# Reading an antibody interface on a bacterial transcriptional regulator

The target is a transcriptional regulator from Ligilactobacillus murinus: MSNERDPLFMICPFTTTSRVVSGKWAVLVLFFLKDGPKRFGQLKKLLPDIAETTLTKQLRQLEKDKLIKRQVYPEVPPRVEYYLSPQGEAFKKVLDSIEEWGTNYIKYLQQTDN

The starting binder is an antibody Fv: VH: QVQLQQSGADLVRPGASVKLSCTASGFTFTSYAMHWVKQRPEQGLEWIGRISTSVGLTKYAPKFQDKATLTADTSSNTAYLQLSSLTSEDTAVYYCGRGDSFESWGQGTTLTVSS VL: DIVMTQSQKLMSTSVGDRVSITCKASQIVSDMLAWYQQKPGQSPKPLIYLADERFTGVPDRFTGSGSGTDFTLTINNVQSDDLADYFCLQGLLSPLTFGAGTKLELK

This is the structural model for those sequences.
Amino acid sequence: MSNERDPLFMICPFTTTSRVVSGKWAVLVLFFLKDGPKRFGQLKKLLPDIAETTLTKQLRQLEKDKLIKRQVYPEVPPRVEYYLSPQGEAFKKVLDSIEEWGTNYIKYLQQTDN
Amino acid sequence: QVQLQQSGADLVRPGASVKLSCTASGFTFTSYAMHWVKQRPEQGLEWIGRISTSVGLTKYAPKFQDKATLTADTSSNTAYLQLSSLTSEDTAVYYCGRGDSFESWGQGTTLTVSS
Amino acid sequence: DIVMTQSQKLMSTSVGDRVSITCKASQIVSDMLAWYQQKPGQSPKPLIYLADERFTGVPDRFTGSGSGTDFTLTINNVQSDDLADYFCLQGLLSPLTFGAGTKLELK
């Protein structure tokens, strides 16, 4: 459950969103899941600077917040994949906006690097 | 067995519209984005766009923004590519693909636009 | 747009040889890089994804390597069935972009 000491959580969309995608890694994990499922090792490979325990906690929290789901396939060894929930899929519009704004912001920073 | 079955070849007149289909089986349709690409011999493969099948959210390459419309029907596990205002430049083979690594490809649909 | 460059358009080889096909991205694409094989009149066949992972059913003689901007598909012990076009795809940023392809033929 969310932190009950934040009076705007579950009331203000900005506070709620900020809490749910907080930290260095949440948005990046959602980004790398945007077009299909990935295994833990694949996410670690795409995010090489994340510690394994941090990735585990991040995935657990995103699952708890119902932005991602976890699927176990009965192979030998078992294959475990993470993928976006319908709410996580809806977040792609935000990701697309971040990509557009971020591209222009990077360009601005590069032009001022003199 | 993951399969993407595309609609058959089509011959259409300039100015018309066409709707190509891609029916999925062997996986959970709503867990993957469906992508479309255009292939012409001299132009290679061009990404048209993708659709998030669970919520219908689309993204298009800029050159296809006014040409293509992507839709999906989760009850039939079918993705659609509609092409409008057809010209000879739209003559190509069109593929659907599953996910950002195109793990599965449809067999392709040949579209011929001819007067 | 991220440009994917395959500098060799045509490569000649012999059965049993080792061949390396390169793909260079105009900016970092992380490991969101895939390789495909295509024969005339057929749809592309998946080979490698995430730079170095084989798709199910792909023979061990196909290997992917590289990261960031420089990627290589290596075919060990080339077979006659490997004669095809090979191309890469970056899947990191929209629009997704493909290399123009490298045709592999027998000497």
């Amino acid at each position: 459950m969310s932190n009950e000491r934040d009076p705007l959580f579950m009331i203000c969309p900005f506070t709620t969103t900020s809490r749910v995608v907080s930290g260095k890694w949440a948005v990046l994990v959602l980004f790398f899941l945007k077009d299909g499922p990935k295994r833990f090792g694949q996410l670690k490979k795409l995010l090489p600077d994340i510690a394994e325990t941090t990735l585990t906690k991040q995935l657990r929290q995103l699952e708890k917040d119902k932005l991602i789901k976890r699927q176990v396939y009965p192979e030998v060894p078992p294959r475990v994949e993470y993928y976006l929930s319908p709410q996580g899929e809806a977040f792609k519009k935000v990701l697309d906006s971040i990509e557009e704004w971020g591209t222009n912001y990077i360009k601005y920073l590069q032009q001022t690097d003199n | 067995q993951v399969q993407l079955q595309q609609s058959g070849a089509d011959l259409v007149r300039p100015g018309a519209s066409v709707k190509l289909s891609c029916t999925a089986s062997g996986f959970t349709f709503t867990s993957y984005a469906m992508h479309w690409v255009k292939q012409r011999p001299e132009q290679g493969l061009e990404w048209i766009g993708r659709i998030s099948t669970s919520v219908g959210l689309t993204k298009y390459a800029p050159k296809f923004q006014d040409k293509a419309t992507l839709t999906a029907d989760t009850s039939s596990n079918t993705a659609y590519l509609q092409l409008s205002s057809l010209t000879s430049e739209d003559t190509a083979v069109y593929y659907c693909g599953r996910g950002d690594s195109f793990e599965s490809w449809g067999q392709g649909t040949t579209l011929t636009v001819s007067s | 747009d991220i440009v994917m460059t395959q500098s060799q358009k045509l490569m000649s080889t012999s059965v049993g040889d080792r061949v390396s096909i390169t793909c260079k991205a105009s900016q970092i694409v992380s490991d969101m890089l895939a390789w495909y094989q295509q024969k005339p009149g057929q749809s592309p066949k998946p080979l490698i994804y995430l730079a170095d992972e084989r798709f199910t059913g792909v023979p061990d003689r196909f290997t992917g390597s590289g990261s960031g901007t420089d990627f290589t598909l290596t075919i060990n012990n080339v077979q006659s069935d490997d004669l095809a076009d090979y191309f890469c795809l970056q899947g990191l940023l929209s629009p997704l972009t493909f290399g123009a392809g490298t045709k592999l033929e027998l000497k």

Numbering runs sequentially along each chain. Binder residues carry a VH or VL label, and unlabelled residues belong to the target. All structures and binding changes here are computed predictions, with nothing measured.

The site combines a hydrophobic patch (F31, F32 and L46) with many charges. K34 leads into a loop running from D35 to R39, followed by Q42 and K45 on a helix. Another helical stretch presents E89, K92, K93, D96 and E99, while strands contribute Q71, Y73 and Y83.

At the start, VH covers much of the loop and the stretch from E89 to D96. VL covers the hydrophobic patch, R39, Q42, K45 and E99. Each variant is built on the best design so far, called the parent.

## 1. VH D100L and VL D52E/L93T

With VH D100L and VL D52E/L93T, the binder is expected to bind far less tightly. In the parent, VH D100 forms a salt bridge with K38, VL D52 forms one with K45, and VL L93 rests against E99. Leucine cannot pair with a lysine's charge, which may contribute, but the variant cannot be placed reliably on the target, so its contacts are unknown. The parent stays.

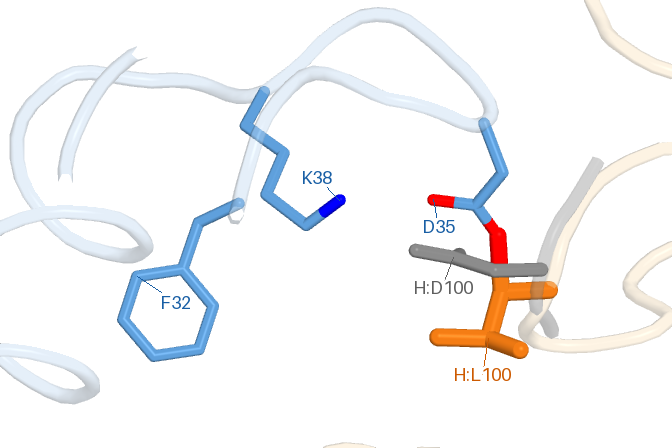
VH D100L is shown with the old side chain in gray, the new one in orange, and target F32, D35 and K38 in blue. Here and below, any dashes link polar atoms that lie close in one sampled model; the description keeps to bonds found in a majority of the models.

## 2. VH T53P and VL G91S/L96Y

The VH T53P and VL G91S/L96Y variant's predicted affinity increases. None of the original residues holds a steady contact. Now VL S91 makes a backbone hydrogen bond with K34, and VL Y96 hydrogen-bonds to K34 and D35. VH A33 also gains a backbone-to-backbone bond with D35, while VH P53 stays unengaged.

Tyrosine's reach and hydroxyl plausibly suit this polar spot, though no single replacement can take the credit. This variant becomes the parent.

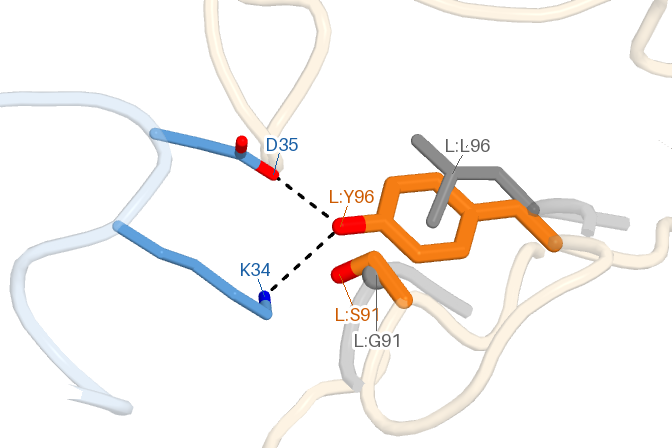
VL G91S/L96Y is shown with target K34 and D35.

## 3. VH R50Y/D100E and VL E53K

For VH R50Y/D100E and VL E53K, predicted binding moves downward. VH E100 preserves the salt bridge to K38, but VH Y50 gives up the one to D96. VL K53 lies against K45, losing the glutamate's bonds to R39 and Q42, and VL Y49 also lets go of Q42.

Reversing a charge beside basic residues is a likely cost, and new salt bridges from VH K59 to D96 and E99 do not rescue the variant. The parent is kept.

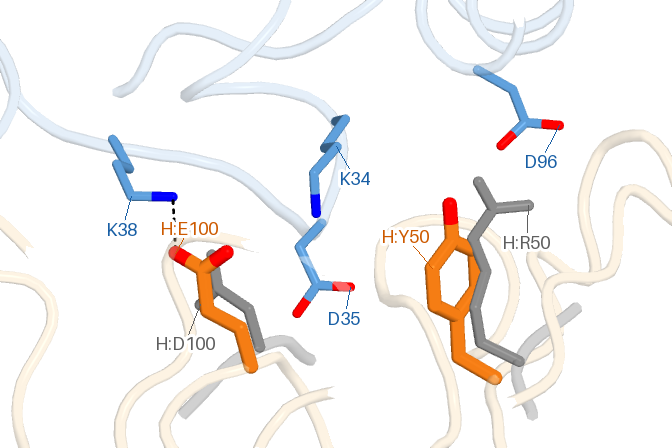
VH R50Y/D100E is shown with target K34, D35, K38 and D96.

## 4. VH R50T/S54Q and VL Y96E

Relative to the parent, VH R50T/S54Q with VL Y96E is predicted to make a roughly equivalent binder. VH T50 loses the D96 salt bridge, and VL E96 trades the tyrosine's hydrogen bonds for a like charge near D35.

Meanwhile, VH Q54 settles against P86 and E89, where serine only grazed E89, and VH K59 pairs with D96 and E99. Gains may offset losses. The parent is unchanged.

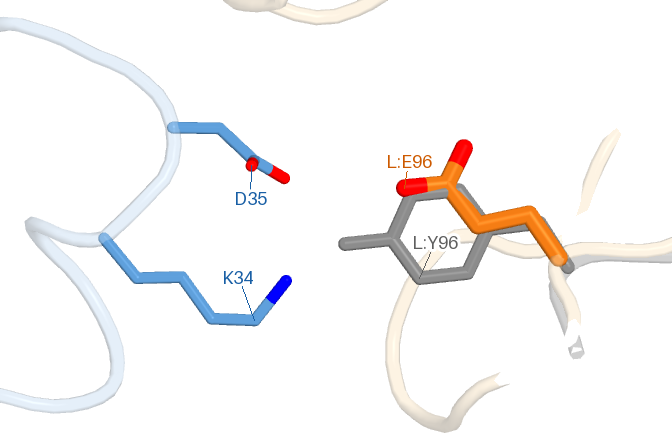
VL Y96E is shown with target K34 and D35.

## 5. VH S31K

Evaluated on its own, VH S31K helps predicted binding. The serine in CDR-H1 only brushes G36 and P37, whereas lysine lies against P37 and Y83 and hydrogen-bonds to Y73. The benefit seems to come from reach: a long hydrocarbon stem can meet these rings while the amine finds a polar partner. This variant becomes the parent.

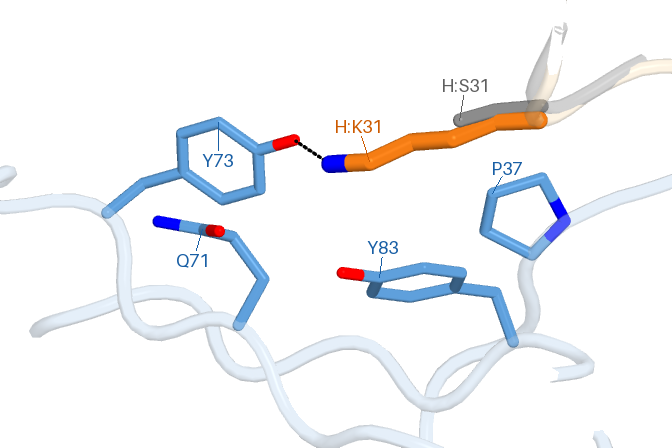
VH S31K is shown with target P37, Q71, Y73 and Y83.

## 6. VL M32I/S94R/Y96Q

With VL M32I/S94R/Y96Q, the binder is expected to bind much less tightly. VL Q96 loses the bonds to K34 and D35, and VL S91 releases K34. VL R94 swaps a backbone bond with E99 for salt bridges to D35 and D96, but sits near the positive K34. VL I32 still touches F32 and L46, although VL L92 loses F32.

The new salt bridges apparently cannot repay the disruption around CDR-L3. The parent stays.

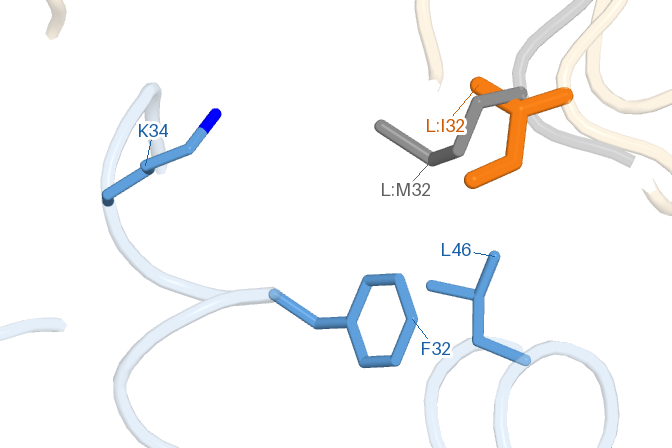
VL M32I is shown with target F32, K34 and L46.

## 7. VL S30T

The VL S30T variant's predicted affinity is about the same. Serine grazes L46, and threonine grazes both F32 and L46. An extra methyl at the rim of the patch probably buries too little surface to matter. The replacement is not kept.

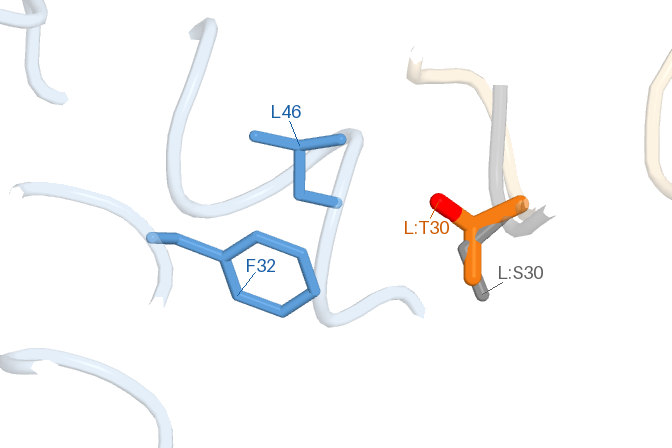
VL S30T is shown with target F32 and L46.

## 8. VH G99E

For VH G99E, the predicted direction of binding is downward. This CDR-H3 glycine hardly meets D35, while glutamate presses against it, and VH K31 loses contact with P37. Adding bulk here may unsettle the fit against the target loop, and an acid is an unpromising neighbor for aspartate. The parent keeps its glycine.

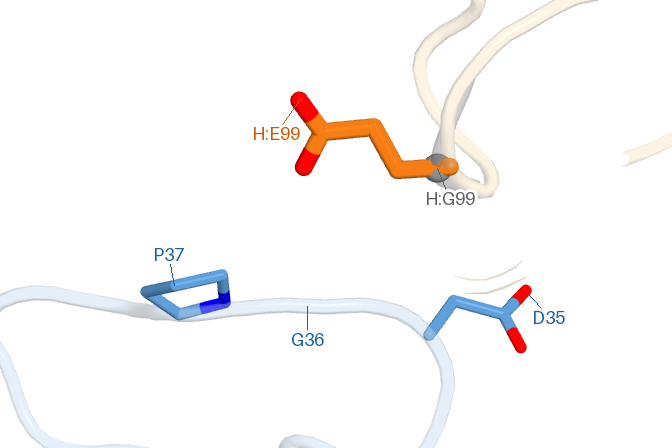
VH G99E is shown with target D35, G36 and P37.

## 9. VH G99S

Relative to the parent, VH G99S is predicted to make a poorer binder. Serine also sits against D35, and VH H35 gains a hydrogen bond to that residue, but VH K31 loses P37 and VL S91 loses its bond with K34.

Since even a small, neutral side chain hurts, limited room or glycine's backbone freedom is a likelier explanation than charge alone. The parent stands.

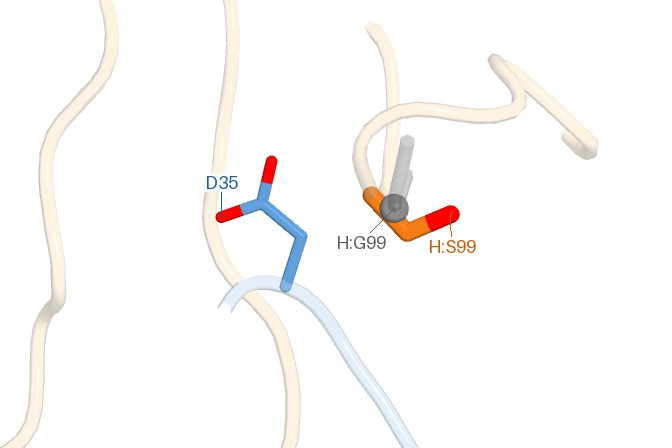
VH G99S is shown with target D35.

## 10. VL S30A

When evaluated, VL S30A neither helps nor hurts predicted binding appreciably. The faint contact with L46 disappears, consistent with a peripheral position. VH K31 loses P37 here too, so that loss alone is unlikely to explain the results at VH G99. The parent is retained.

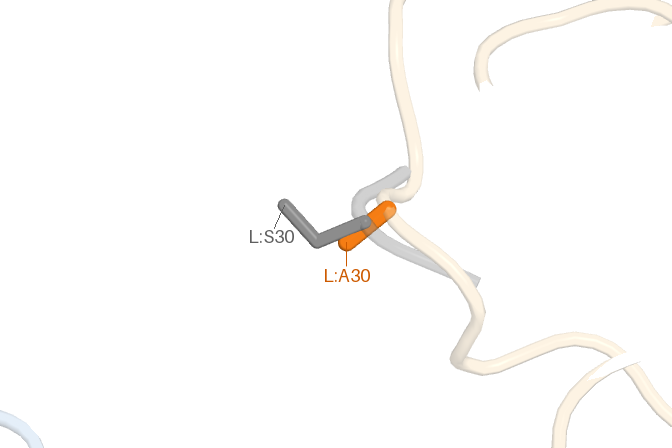
VL S30A is shown, with no target residue close enough to draw.

## 11. VH K31N/S52R/V55I

With VH K31N/S52R/V55I, the binder is expected to bind far less tightly. VH N31 abandons P37, Y73 and Y83. VH R52 exchanges hydrogen bonds to E89 and K92 for a D96 salt bridge, close to the like charges of K34 and K92. VH I55 only skims K93, where valine rested on E89 and A90.

VH Y32 and VH A33 also lose their hold on the target loop, suggesting a broadly disturbed VH fit. The parent stays.

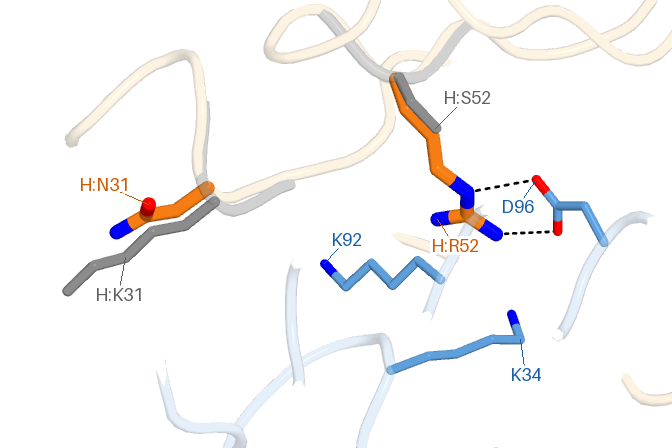
VH K31N/S52R is shown with target K34, K92 and D96, with the old binder laid onto the new pose.

## 12. VL L50W/L93Y/Y96R

The VL L50W/L93Y/Y96R variant's predicted affinity decreases. VL W50 spreads across K38, Q42, K45 and L46 but lacks leucine's backbone bond with K45. Nearby, VL M32 loses L46, VL Y49 loses its bond to Q42, and VL E53 loses its R39 salt bridge, as though the large ring displaces its neighbors.

VL Y93 scarcely reaches E99, and VL R96 pairs with D35 at the price of a like charge near K34. None of these replacements is kept.

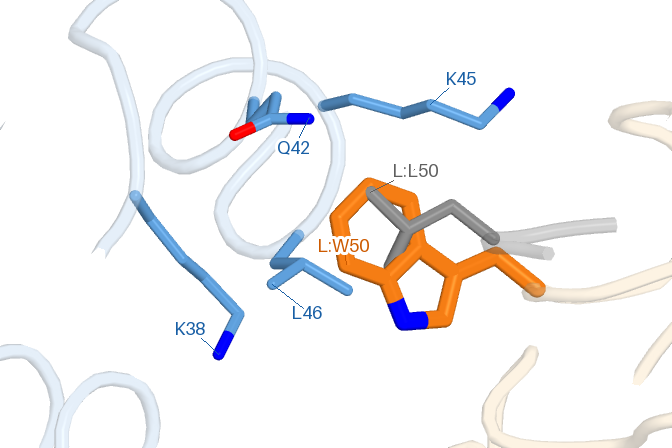
VL L50W is shown with target K38, Q42, K45 and L46.

## 13. VL M32I

For VL M32I alone, modelled binding goes down. Both side chains contact F32 and L46, but with isoleucine VL L92 loses F32, as in variant 6, and VH K31 loses P37. Flexible methionine may share this patch more easily than a residue branched near its backbone. This replacement could therefore explain part of variant 6's decline. The parent is unchanged.

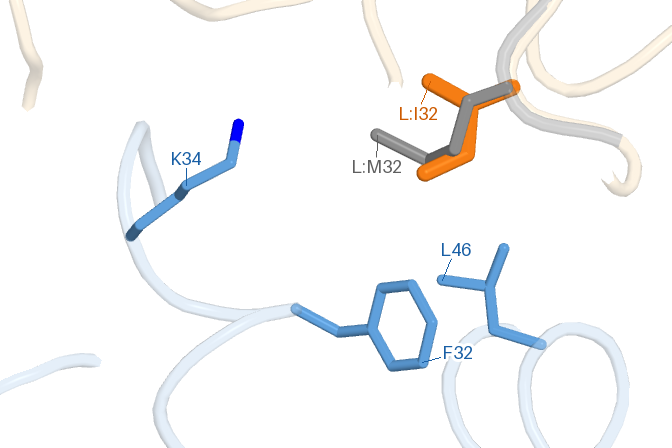
VL M32I is shown beside target F32, K34 and L46.

## 14. VH R50L/S52E and VL L92W

Relative to the parent, VH R50L/S52E with VL L92W is predicted to make a much poorer binder. VH L50 loses the D96 salt bridge, and VH E52 replaces serine's hydrogen bonds with a salt bridge to K92. VL W92 contacts F31 and F32, as leucine does.

The binder shifts, taking VH K31 off P37 and Y83 and VH Y32 off P37. That movement may be the main cost, but its cause cannot be isolated. The parent stays.

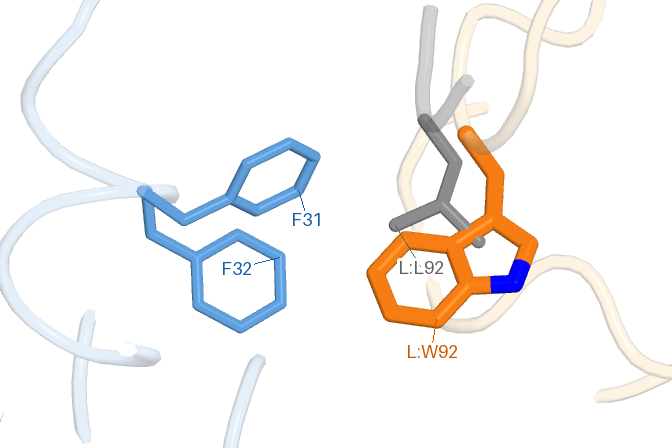
VL L92W is shown with target F31 and F32.

## 15. VH G99K and VL S91W/L93W

Evaluated together, VH G99K and VL S91W/L93W hurt predicted binding badly. VL W91 keeps the backbone bond with K34, VL W93 adds F31 to its E99 contact, and VH K99 presses against D35. However, VH A33 loses its bond and packing with D35, and VH D100 switches from K38 to K34.

The added bulk probably disrupts the fit around the target loop, in line with the other replacements of VH G99. The parent is kept.

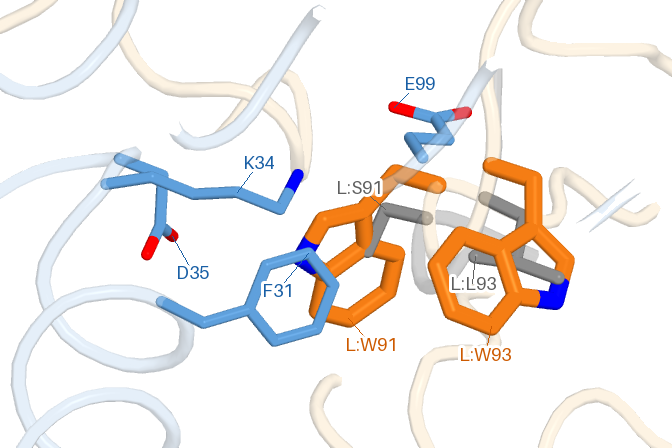
VL S91W/L93W is shown with target F31, K34, D35 and E99.

## The resulting design

The best design is variant 5, which carries VH S31K/T53P and VL G91S/L96Y. It is predicted to bind far better than the start, with a confidently modelled interface.

Its sequence is: VH: QVQLQQSGADLVRPGASVKLSCTASGFTFTKYAMHWVKQRPEQGLEWIGRISPSVGLTKYAPKFQDKATLTADTSSNTAYLQLSSLTSEDTAVYYCGRGDSFESWGQGTTLTVSS VL: DIVMTQSQKLMSTSVGDRVSITCKASQIVSDMLAWYQQKPGQSPKPLIYLADERFTGVPDRFTGSGSGTDFTLTINNVQSDDLADYFCLQSLLSPYTFGAGTKLELK

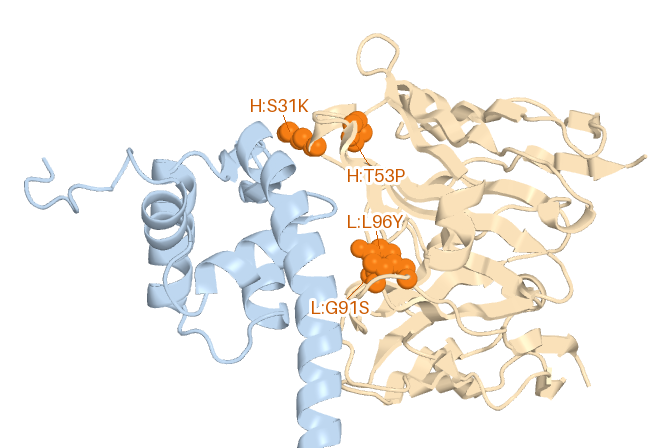
The final complex is shown with the target in pale blue, the binder in pale orange, and side chains that differ from the start as orange spheres.

## What this target wants

The predictions favor a close polar fit around K34 and the adjoining loop. That means backbone bonds from VH A33 and VL S91, an acid at VH 100 facing K38, and tyrosine at VL 96, although variant 4 suggests the tyrosine's loss can be offset. The clearest individual gain is a long lysine at VH 31, reaching Y73 and Y83.

On the hydrophobic patch, the favored design uses methionine at VL 32 and leucines at VL 50 and VL 92. Acids at VL 52 and VL 53 meet K45 and R39. A small, polar VH S52 bonds to E89 and K92, while VH R50 pairs with D96, a job VH K59 can apparently take over. VL 30 tolerates the small residues tried.

The predictions argue against adding a side chain at VH 99 or using isoleucine at VL 32. More tentatively, since these changes come in groups, they disfavor tryptophans crowded into the VL interface and positive charges beside K34 or R39. Here, a new contact seldom pays if established ones are lost to make room for it.